# Design review: an antibody Fv against a betaproteobacterial acylphosphatase

The Fv covered a largely helical face of an acylphosphatase from Betaproteobacteria, where alanines and aromatic rings lay among arginines and glutamates. All structures and binding outcomes described here were computed, not measured.

Target: MATSERVCRHLSIHGRVQGVWYRESMRQFAESRAITGWVRNRMDGSVEAMVQGAPEAVEAIIRWAHRGPEAAQVDRVDVSAGDGDFPTFEKRTTG

Starting design: VH: EVQLQQSGPELEKPGASVKISCKASGYTFTKFAINWVKQSNGKSLEWIGNIYAGNGSASYNQKFKGRATLTVDKSSSTAYMQLKSLTSEDSAVYYCARFSDDTFGMAYWGQGTTLTVSS VL: DIQMTQSPASLSASVGETVTITCRASKNVGDFLAWYQQKQGKSPQLLVYNADKLAEGVPSRFSGSGSGTQFSLKINSLQPEDFGSYYCQHDFILPFTFGGGTKLEIK

A model of the two together, with the target as the first chain:
Amino acid sequence: MATSERVCRHLSIHGRVQGVWYRESMRQFAESRAITGWVRNRMDGSVEAMVQGAPEAVEAIIRWAHRGPEAAQVDRVDVSAGDGDFPTFEKRTTG
Amino acid sequence: EVQLQQSGPELEKPGASVKISCKASGYTFTKFAINWVKQSNGKSLEWIGNIYAGNGSASYNQKFKGRATLTVDKSSSTAYMQLKSLTSEDSAVYYCARFSDDTFGMAYWGQGTTLTVSS
Amino acid sequence: DIQMTQSPASLSASVGETVTITCRASKNVGDFLAWYQQKQGKSPQLLVYNADKLAEGVPSRFSGSGSGTQFSLKINSLQPEDFGSYYCQHDFILPFTFGGGTKLEIK
Repeated sequence: MATSERVCRHLSIHGRVQGVWYRESMRQFAESRAITGWVRNRMDGSVEAMVQGAPEAVEAIIRWAHRGPEAAQVDRVDVSAGDGDFPTFEKRTTG
Repeated sequence: EVQLQQSGPELEKPGASVKISCKASGYTFTKFAINWVKQSNGKSLEWIGNIYAGNGSASYNQKFKGRATLTVDKSSSTAYMQLKSLTSEDSAVYYCARFSDDTFGMAYWGQGTTLTVSS
Repeated sequence: DIQMTQSPASLSASVGETVTITCRASKNVGDFLAWYQQKQGKSPQLLVYNADKLAEGVPSRFSGSGSGTQFSLKINSLQPEDFGSYYCQHDFILPFTFGGGTKLEIK
């Protein structure tokens, strides 16, 4: 295998996770580590993300997501297979 | 091979501005952030900020916000740090640095740029 | 901001000795902690990432440990090339912050 594997995961993040700088903190973490994808607030109060990159980097942002920024209280992170090809990491509008 | 090559030493007077460059090679510049770190008195390390080369998004340590400006030039694969309103407290060595592909931490460092601010 | 308190500030040791440097975070940083070595006049070099993982090319006499708020760097059987300064740094949230450094000198 001549090339590094890239993986993609979908995250559904539950708890007190909106209004606590969660999306911006995740973008900062991702951009520091060459992770691409997106993050958005959901109407039900959760945060949703798609994270793509090297396996170890994706594993790290998932670990980070369980903690989040200081003001967050993360109760659960649901991780599933993701898809897509993302050139950057972006914050998306609420949906 | 990943390399970060910084511009040469700077000598400035208080109140002036300086712009330090960091030319990247050996990787896809737009995929990574460039971090800037100040080292005072050959000892204390402070993170100034970083800039994601893909979209130019910069984040700053509050201590430097308003005085430091981070930019990138994608066509030359070069990151810049401008520091204005210089004081003697800005005399330091300034580094650019990048995280590794598969690991964390700043795995690649420029050689450093010495800034001397004196009257 | 998360403060990193590193101790000792300086340490004298002989070749062949084992030393331990500690780092305390003011807030929980998980395992998002790195250790750097800096030799006089040179740029820092990454030694340890994620608290206990050795960077590529780093000799196995170096080891990192800890999580949360307390971390250690241990250097077994010191070699002449190990003398210099050592820094911890968290990369959990911005701003990233460094410990004050430990200068390891030859006794």

Numbering is sequential along each chain. Binder residues carry VH or VL, and unprefixed residues belong to the target. Each variant was made from the template, the best design up to that point.

## 1. VH S59I and VL L94S

VH S59 in CDR-H2 grazed R27 and Q28, while VL L94 in CDR-L3 rested against Q28. With these mutations, the predicted association seemed to deteriorate.

VH I59 took up contact with Q28, and VL S94 hydrogen-bonded to it. These gains may not have repaid the loss of leucine's nonpolar surface.

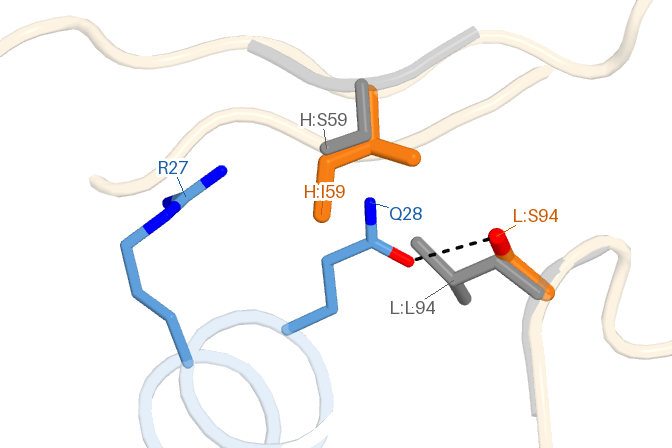
VH S59I and VL L94S near R27 and Q28, with old side chains gray, new ones orange and target residues blue. In every panel, a dashed line is a polar contact in that particular model; the text goes by what most predictions agree on, which may be fewer bonds.

## 2. VH F99Y and VL F92L

VH F99 in CDR-H3 lay against R33. VL F92 in CDR-L3 contacted W64 and R67, with a backbone hydrogen bond to W64. This variant was predicted to bind far less tightly than the template.

No reliable pose emerged, so contacts could not explain the loss or assign it to either mutation.

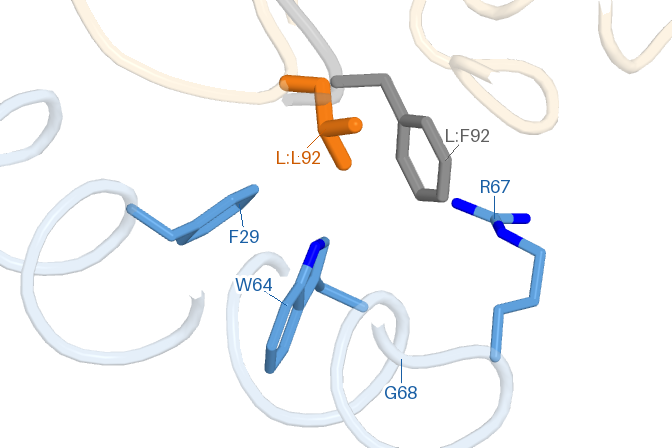
VL F92L with F29, W64, R67 and G68.

## 3. VH D102S and VH T103P

Both CDR-H3 residues brushed E56, and VH D102 also skirted A54. Modelling indicated improved binding, and the variant became the template.

VH P103 settled against R33 and A57, taking over those contacts from VH F104, while VH S102 stayed peripheral. Proline may have steadied the loop, and serine may have relieved repulsion from E56.

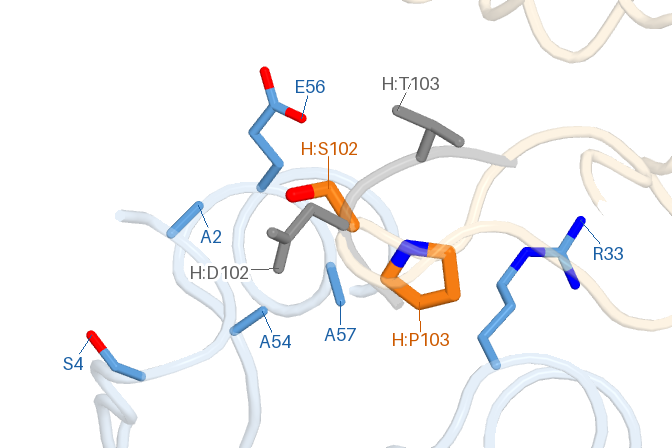
VH D102S and VH T103P near A2, R33, A54, E56 and A57.

## 4. VH S57H and VH F99Q

VH S57 in CDR-H2 hydrogen-bonded to R27 and E31, and VH F99 leaned on R33. In predicted binding, the pair was a step backward.

VH H57 kept both bonds, and VH Q99 stayed against R33 while bonding to its backbone. The contacts left the decline unexplained, although losing an aromatic face beside arginine may have mattered.

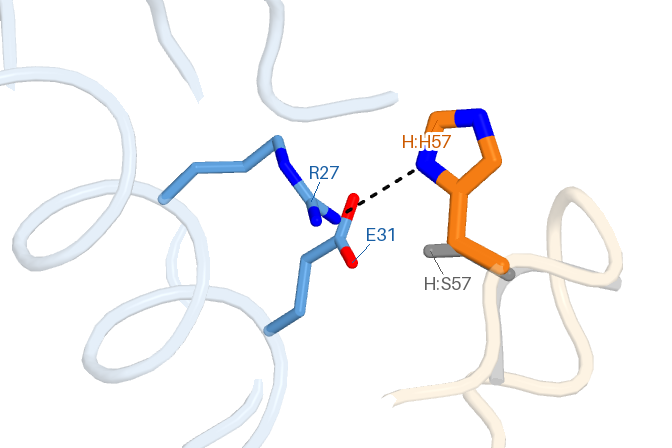
VH S57H beside R27 and E31.

## 5. VH S57N and VL F92D

VH S57 bonded to R27 and E31, while VL F92 covered W64 and R67. With these mutations, the modelled association appeared to weaken.

VH N57 lost both hydrogen bonds. VL D92 formed a hydrogen bond to W64 and a salt bridge with R67, but these apparently could not offset the lost bonds and ring packing.

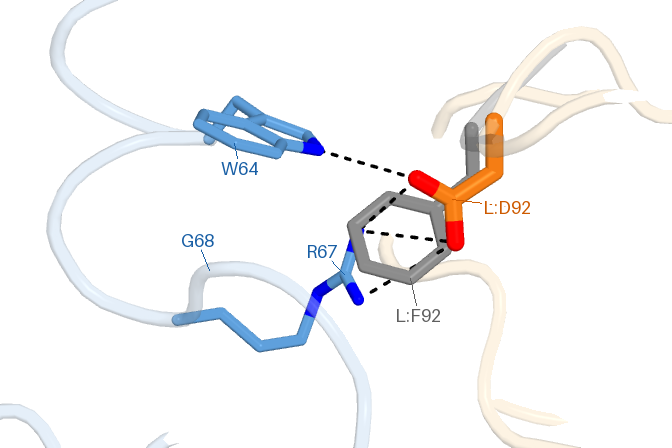
VL F92D beside W64, R67 and G68.

## 6. VH D101V and VL F92M

VH D101 in CDR-H3 only skimmed A54, whereas VL F92 pressed against W64 and R67. The variant was computed to bind much less tightly than the template.

VH V101 reached A57, and VL M92 kept the ring's partners. However, VH N50 lost its bond to S32, VH Y52 left T88 and VH P103 left R33, suggesting that the heavy chain had shifted unfavorably.

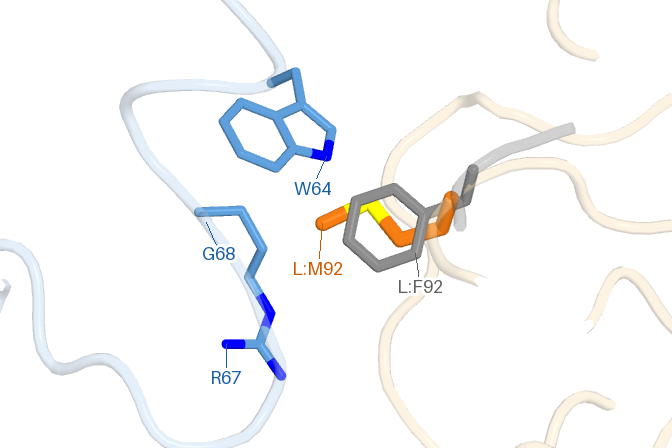
VL F92M with W64, R67 and G68.

## 7. VL N28Q and VL G30I

In CDR-L1, VL N28 met R67 through packing and a backbone hydrogen bond, while VL G30 hardly reached it. The prediction was improved binding, and both mutations were carried forward.

VL I30 now lay along R67 as VL Q28 drew back. Isoleucine plausibly covered the nonpolar part of the arginine, though its effect was not isolated.

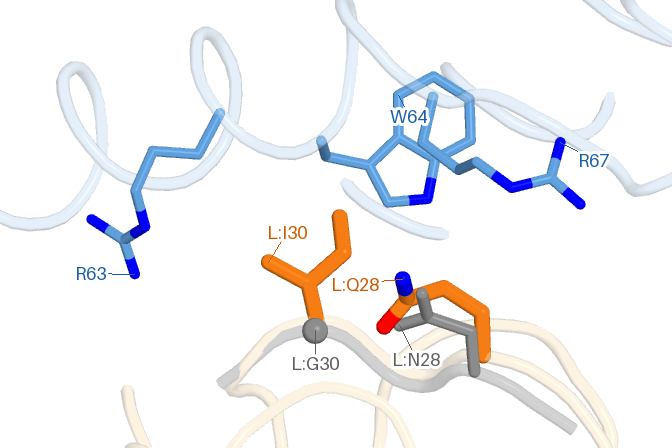
VL N28Q and VL G30I near R63, W64 and R67.

## 8. VL D31N and VL F92Q

VL D31 in CDR-L1 formed a salt bridge with R63, and VL F92 sat against W64 and R67. In computed binding, this was a large step backward.

VL N31 made only a hydrogen bond to R63, and VL Q92 kept just the backbone bond to W64. Giving up a charge pair and aromatic packing together probably caused the drop.

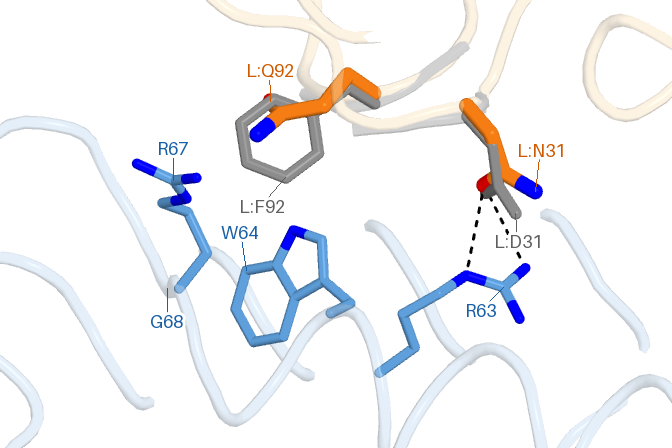
VL D31N and VL F92Q near R63, W64 and R67.

## 9. VH A33I and VH F104Q

VH A33 in CDR-H1 lightly touched E31 and S32, while VH F104 in CDR-H3 rested on E56 and A60. With this pair, the predicted association seemed to worsen.

VH I33 reached E31, but VH Q104 made only glancing contacts, and VH F32, VH N50 and VH Y52 each lost an interaction. Crowding by isoleucine or loss of the ring could have been responsible.

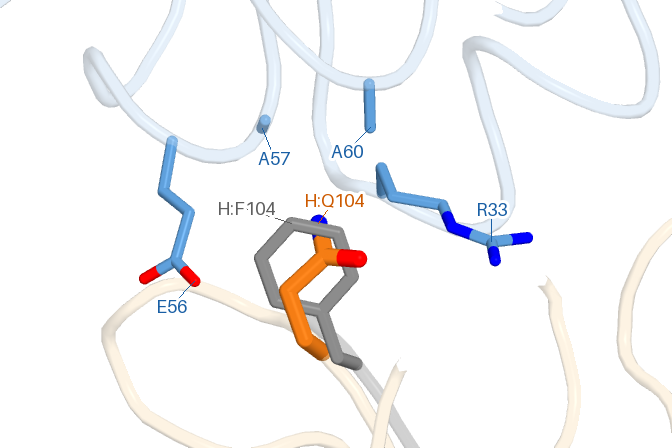
VH F104Q among R33, E56, A57 and A60.

## 10. VH F32V and VL F32I

VH F32 in CDR-H1 contacted A34, while VL F32 in CDR-L1 spanned F29, A60 and W64. The variant was predicted to bind far more weakly than the template.

VH V32 moved onto R33, and VL I32 retained only F29. The smaller light-chain residue likely could not fill that hydrophobic patch.

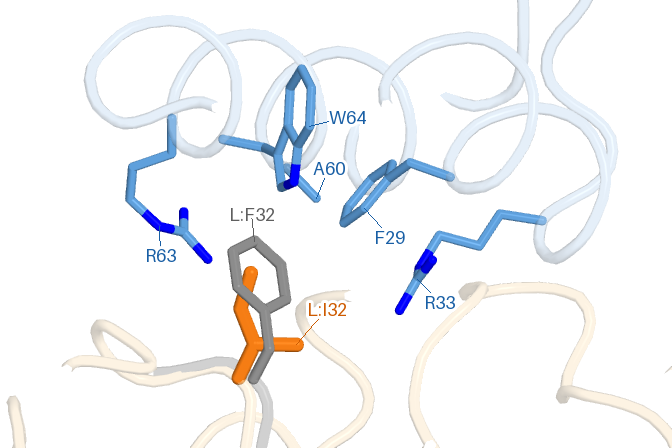
VL F32I with F29, R33, A60, R63 and W64.

## 11. VH S102D and VL F92V

VH S102 sat at the edge of E56, and VL F92 engaged W64 and R67. The calculation pointed to impaired binding.

VH D102 put a negative charge back beside E56. VL V92 kept the backbone bond and R67 contact but no longer packed against W64. Repulsion and reduced coverage may both have contributed.

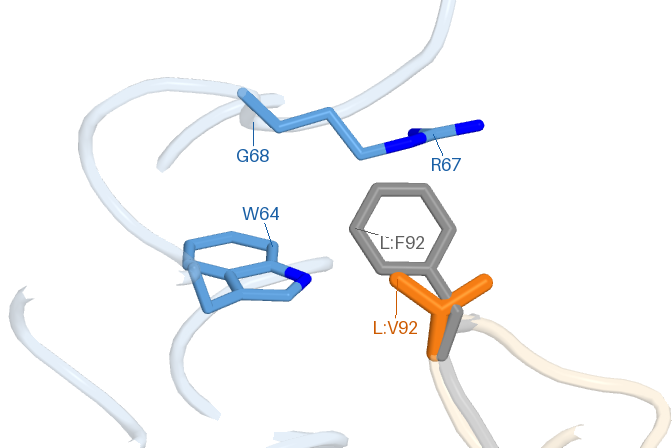
VL F92V beside W64, R67 and G68.

## 12. VH F99Y and VL L94M

VH F99 rested on R33, and VL L94 on Q28. In predicted binding, the pair was an improvement, and it became the template.

VH Y99 covered S32 as well as R33, VL M94 stayed on Q28, and neighboring VL I93 gained W64. Broader packing probably helped. Tyrosine's acceptance here also suggested that VL F92L had been the liability in variant 2, albeit on a different template.

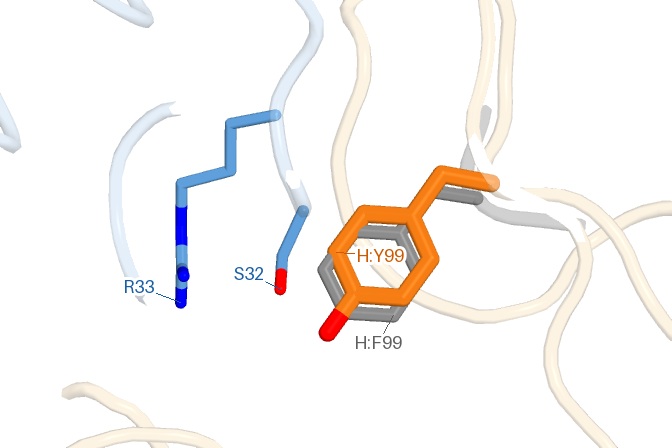
VH F99Y beside S32 and R33.

## 13. VH F32D and VL M94I

VH F32 lay over A34, and VL M94 against Q28. With these mutations, the modelled association seemed to deteriorate.

VL I94 still met Q28, but VH D32 scarcely reached A34, and other heavy-chain contacts with S32, R33 and A60 were lost. A carboxylate was probably a poor partner for alanine.

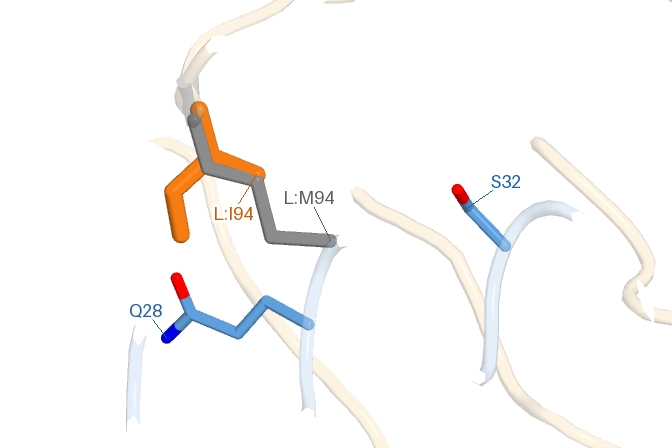
VL M94I near Q28 and S32.

## 14. VH G54T and VL F32N

VH G54 in CDR-H2 grazed T88, while VL F32 bridged F29, A60 and W64. This variant was expected to bind much less tightly than the template.

VH T54 met T88, but nearby hydrogen bonds to P87 and E31 disappeared. VL N32 traded the whole hydrophobic patch for a hydrogen bond to R33, likely a costly exchange.

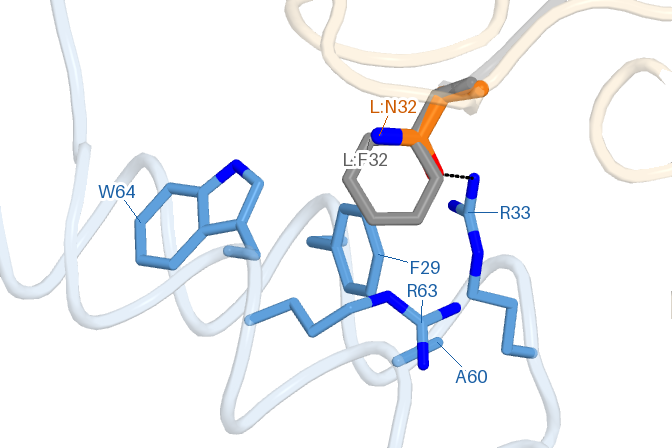
VL F32N with F29, R33, A60, R63 and W64.

## 15. VH F32I and VH F104L

VH F32 touched A34, and VH F104 covered E56, A57 and A60. Modelling indicated essentially unaltered binding, and the template was kept.

VH I32 spread across S32, R33 and A34, while VH L104 met R33, E56 and A57. Aliphatic bulk apparently could stand in for these rings, although opposing effects might have cancelled.

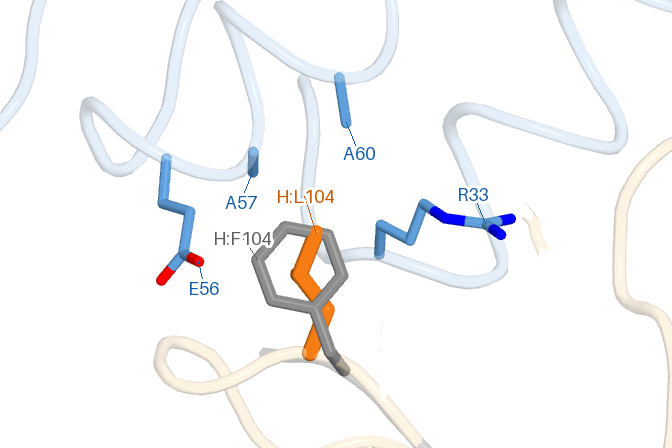
VH F104L among R33, E56, A57 and A60.

## 16. VL F32L and VL F96L

VL F32 occupied the patch of F29, A60 and W64, while VL F96 in CDR-L3 abutted S32. In computed binding, the pair was a major setback.

VL L32 held only F29, and VL L96 made no lasting contact. Hydrophobicity without the reach of a ring seemed insufficient at one or both sites.

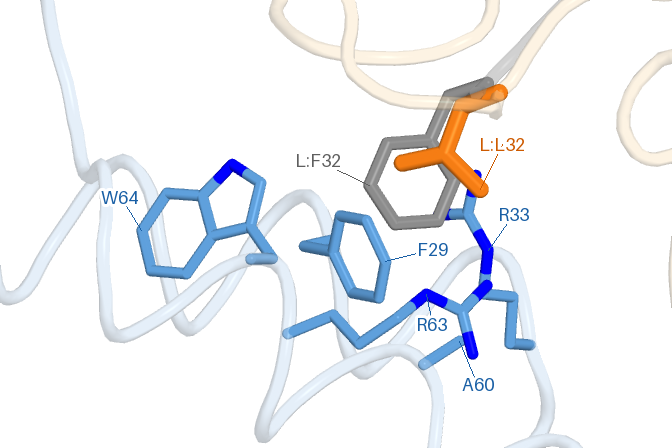
VL F32L with F29, R33, A60, R63 and W64.

## 17. VH G54D and VL I30Y

VH G54 lay just within reach of T88, and VL I30 rested along R67. With these mutations, the predicted association seemed to deteriorate sharply.

The Fv adopted a different pose. VH D54 met R6, while VL Y30 contacted W64, R67, G68 and P69 and bonded to the backbones of G68 and E70. One or both larger side chains may not have fitted the earlier arrangement.

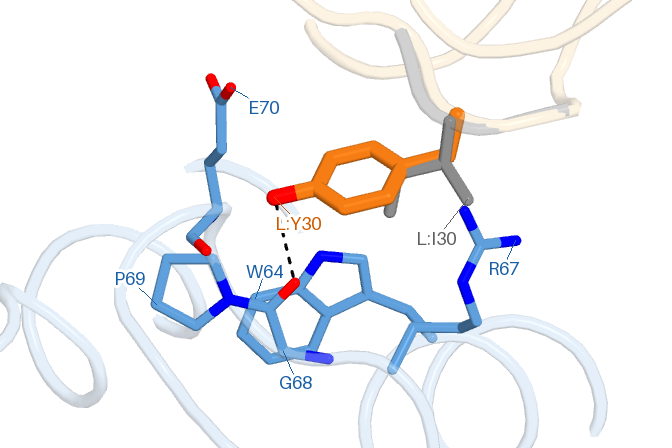
VL I30Y near W64, R67, G68, P69 and E70, with the old binder overlaid on the new pose.

## The resulting design

Variant 12 was the best overall, with a confidently modelled interface and far better predicted binding than the start. It carried VH F99Y, VH D102S, VH T103P, VL N28Q, VL G30I and VL L94M.

Final design: VH: EVQLQQSGPELEKPGASVKISCKASGYTFTKFAINWVKQSNGKSLEWIGNIYAGNGSASYNQKFKGRATLTVDKSSSTAYMQLKSLTSEDSAVYYCARYSDSPFGMAYWGQGTTLTVSS VL: DIQMTQSPASLSASVGETVTITCRASKQVIDFLAWYQQKQGKSPQLLVYNADKLAEGVPSRFSGSGSGTQFSLKINSLQPEDFGSYYCQHDFIMPFTFGGGTKLEIK

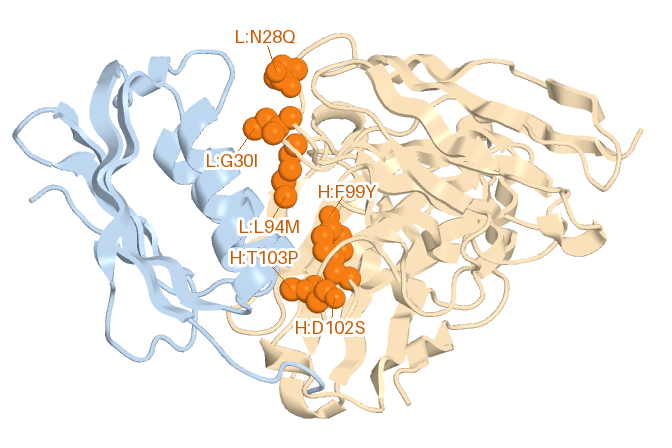
The final complex, with the target pale blue, the binder pale orange and side chains that differ from the start as orange spheres.

## What the predictions favored

Because mutations came in pairs, preferences at single positions remained inferences. The most consistent was for phenylalanine at VL 32, over F29, A60 and W64, and at VL 92, against W64 and R67. Every variant replacing either fared worse, even with a hydrophobic substitute. Around these rings, salt bridges joined VL D31 to R63, VL D91 to R33 and VL K27 to E70.

The predictions also favored tyrosine at VH 99 and proline at VH 103 around R33, isoleucine at VL 30 along R67, and methionine at VL 94 on Q28. VH 32 and VH 104 appeared to need hydrophobic bulk, though not necessarily rings. Polar VH N50, VH N55 and VH S57 supplied hydrogen bonds to the stretch containing R27, E31 and S32.

On this evidence, the changes to avoid were an acid at VH 102 beside E56, polar residues at VH 32 or VH 104, replacement of VH G54, and above all the loss of either light-chain ring at W64.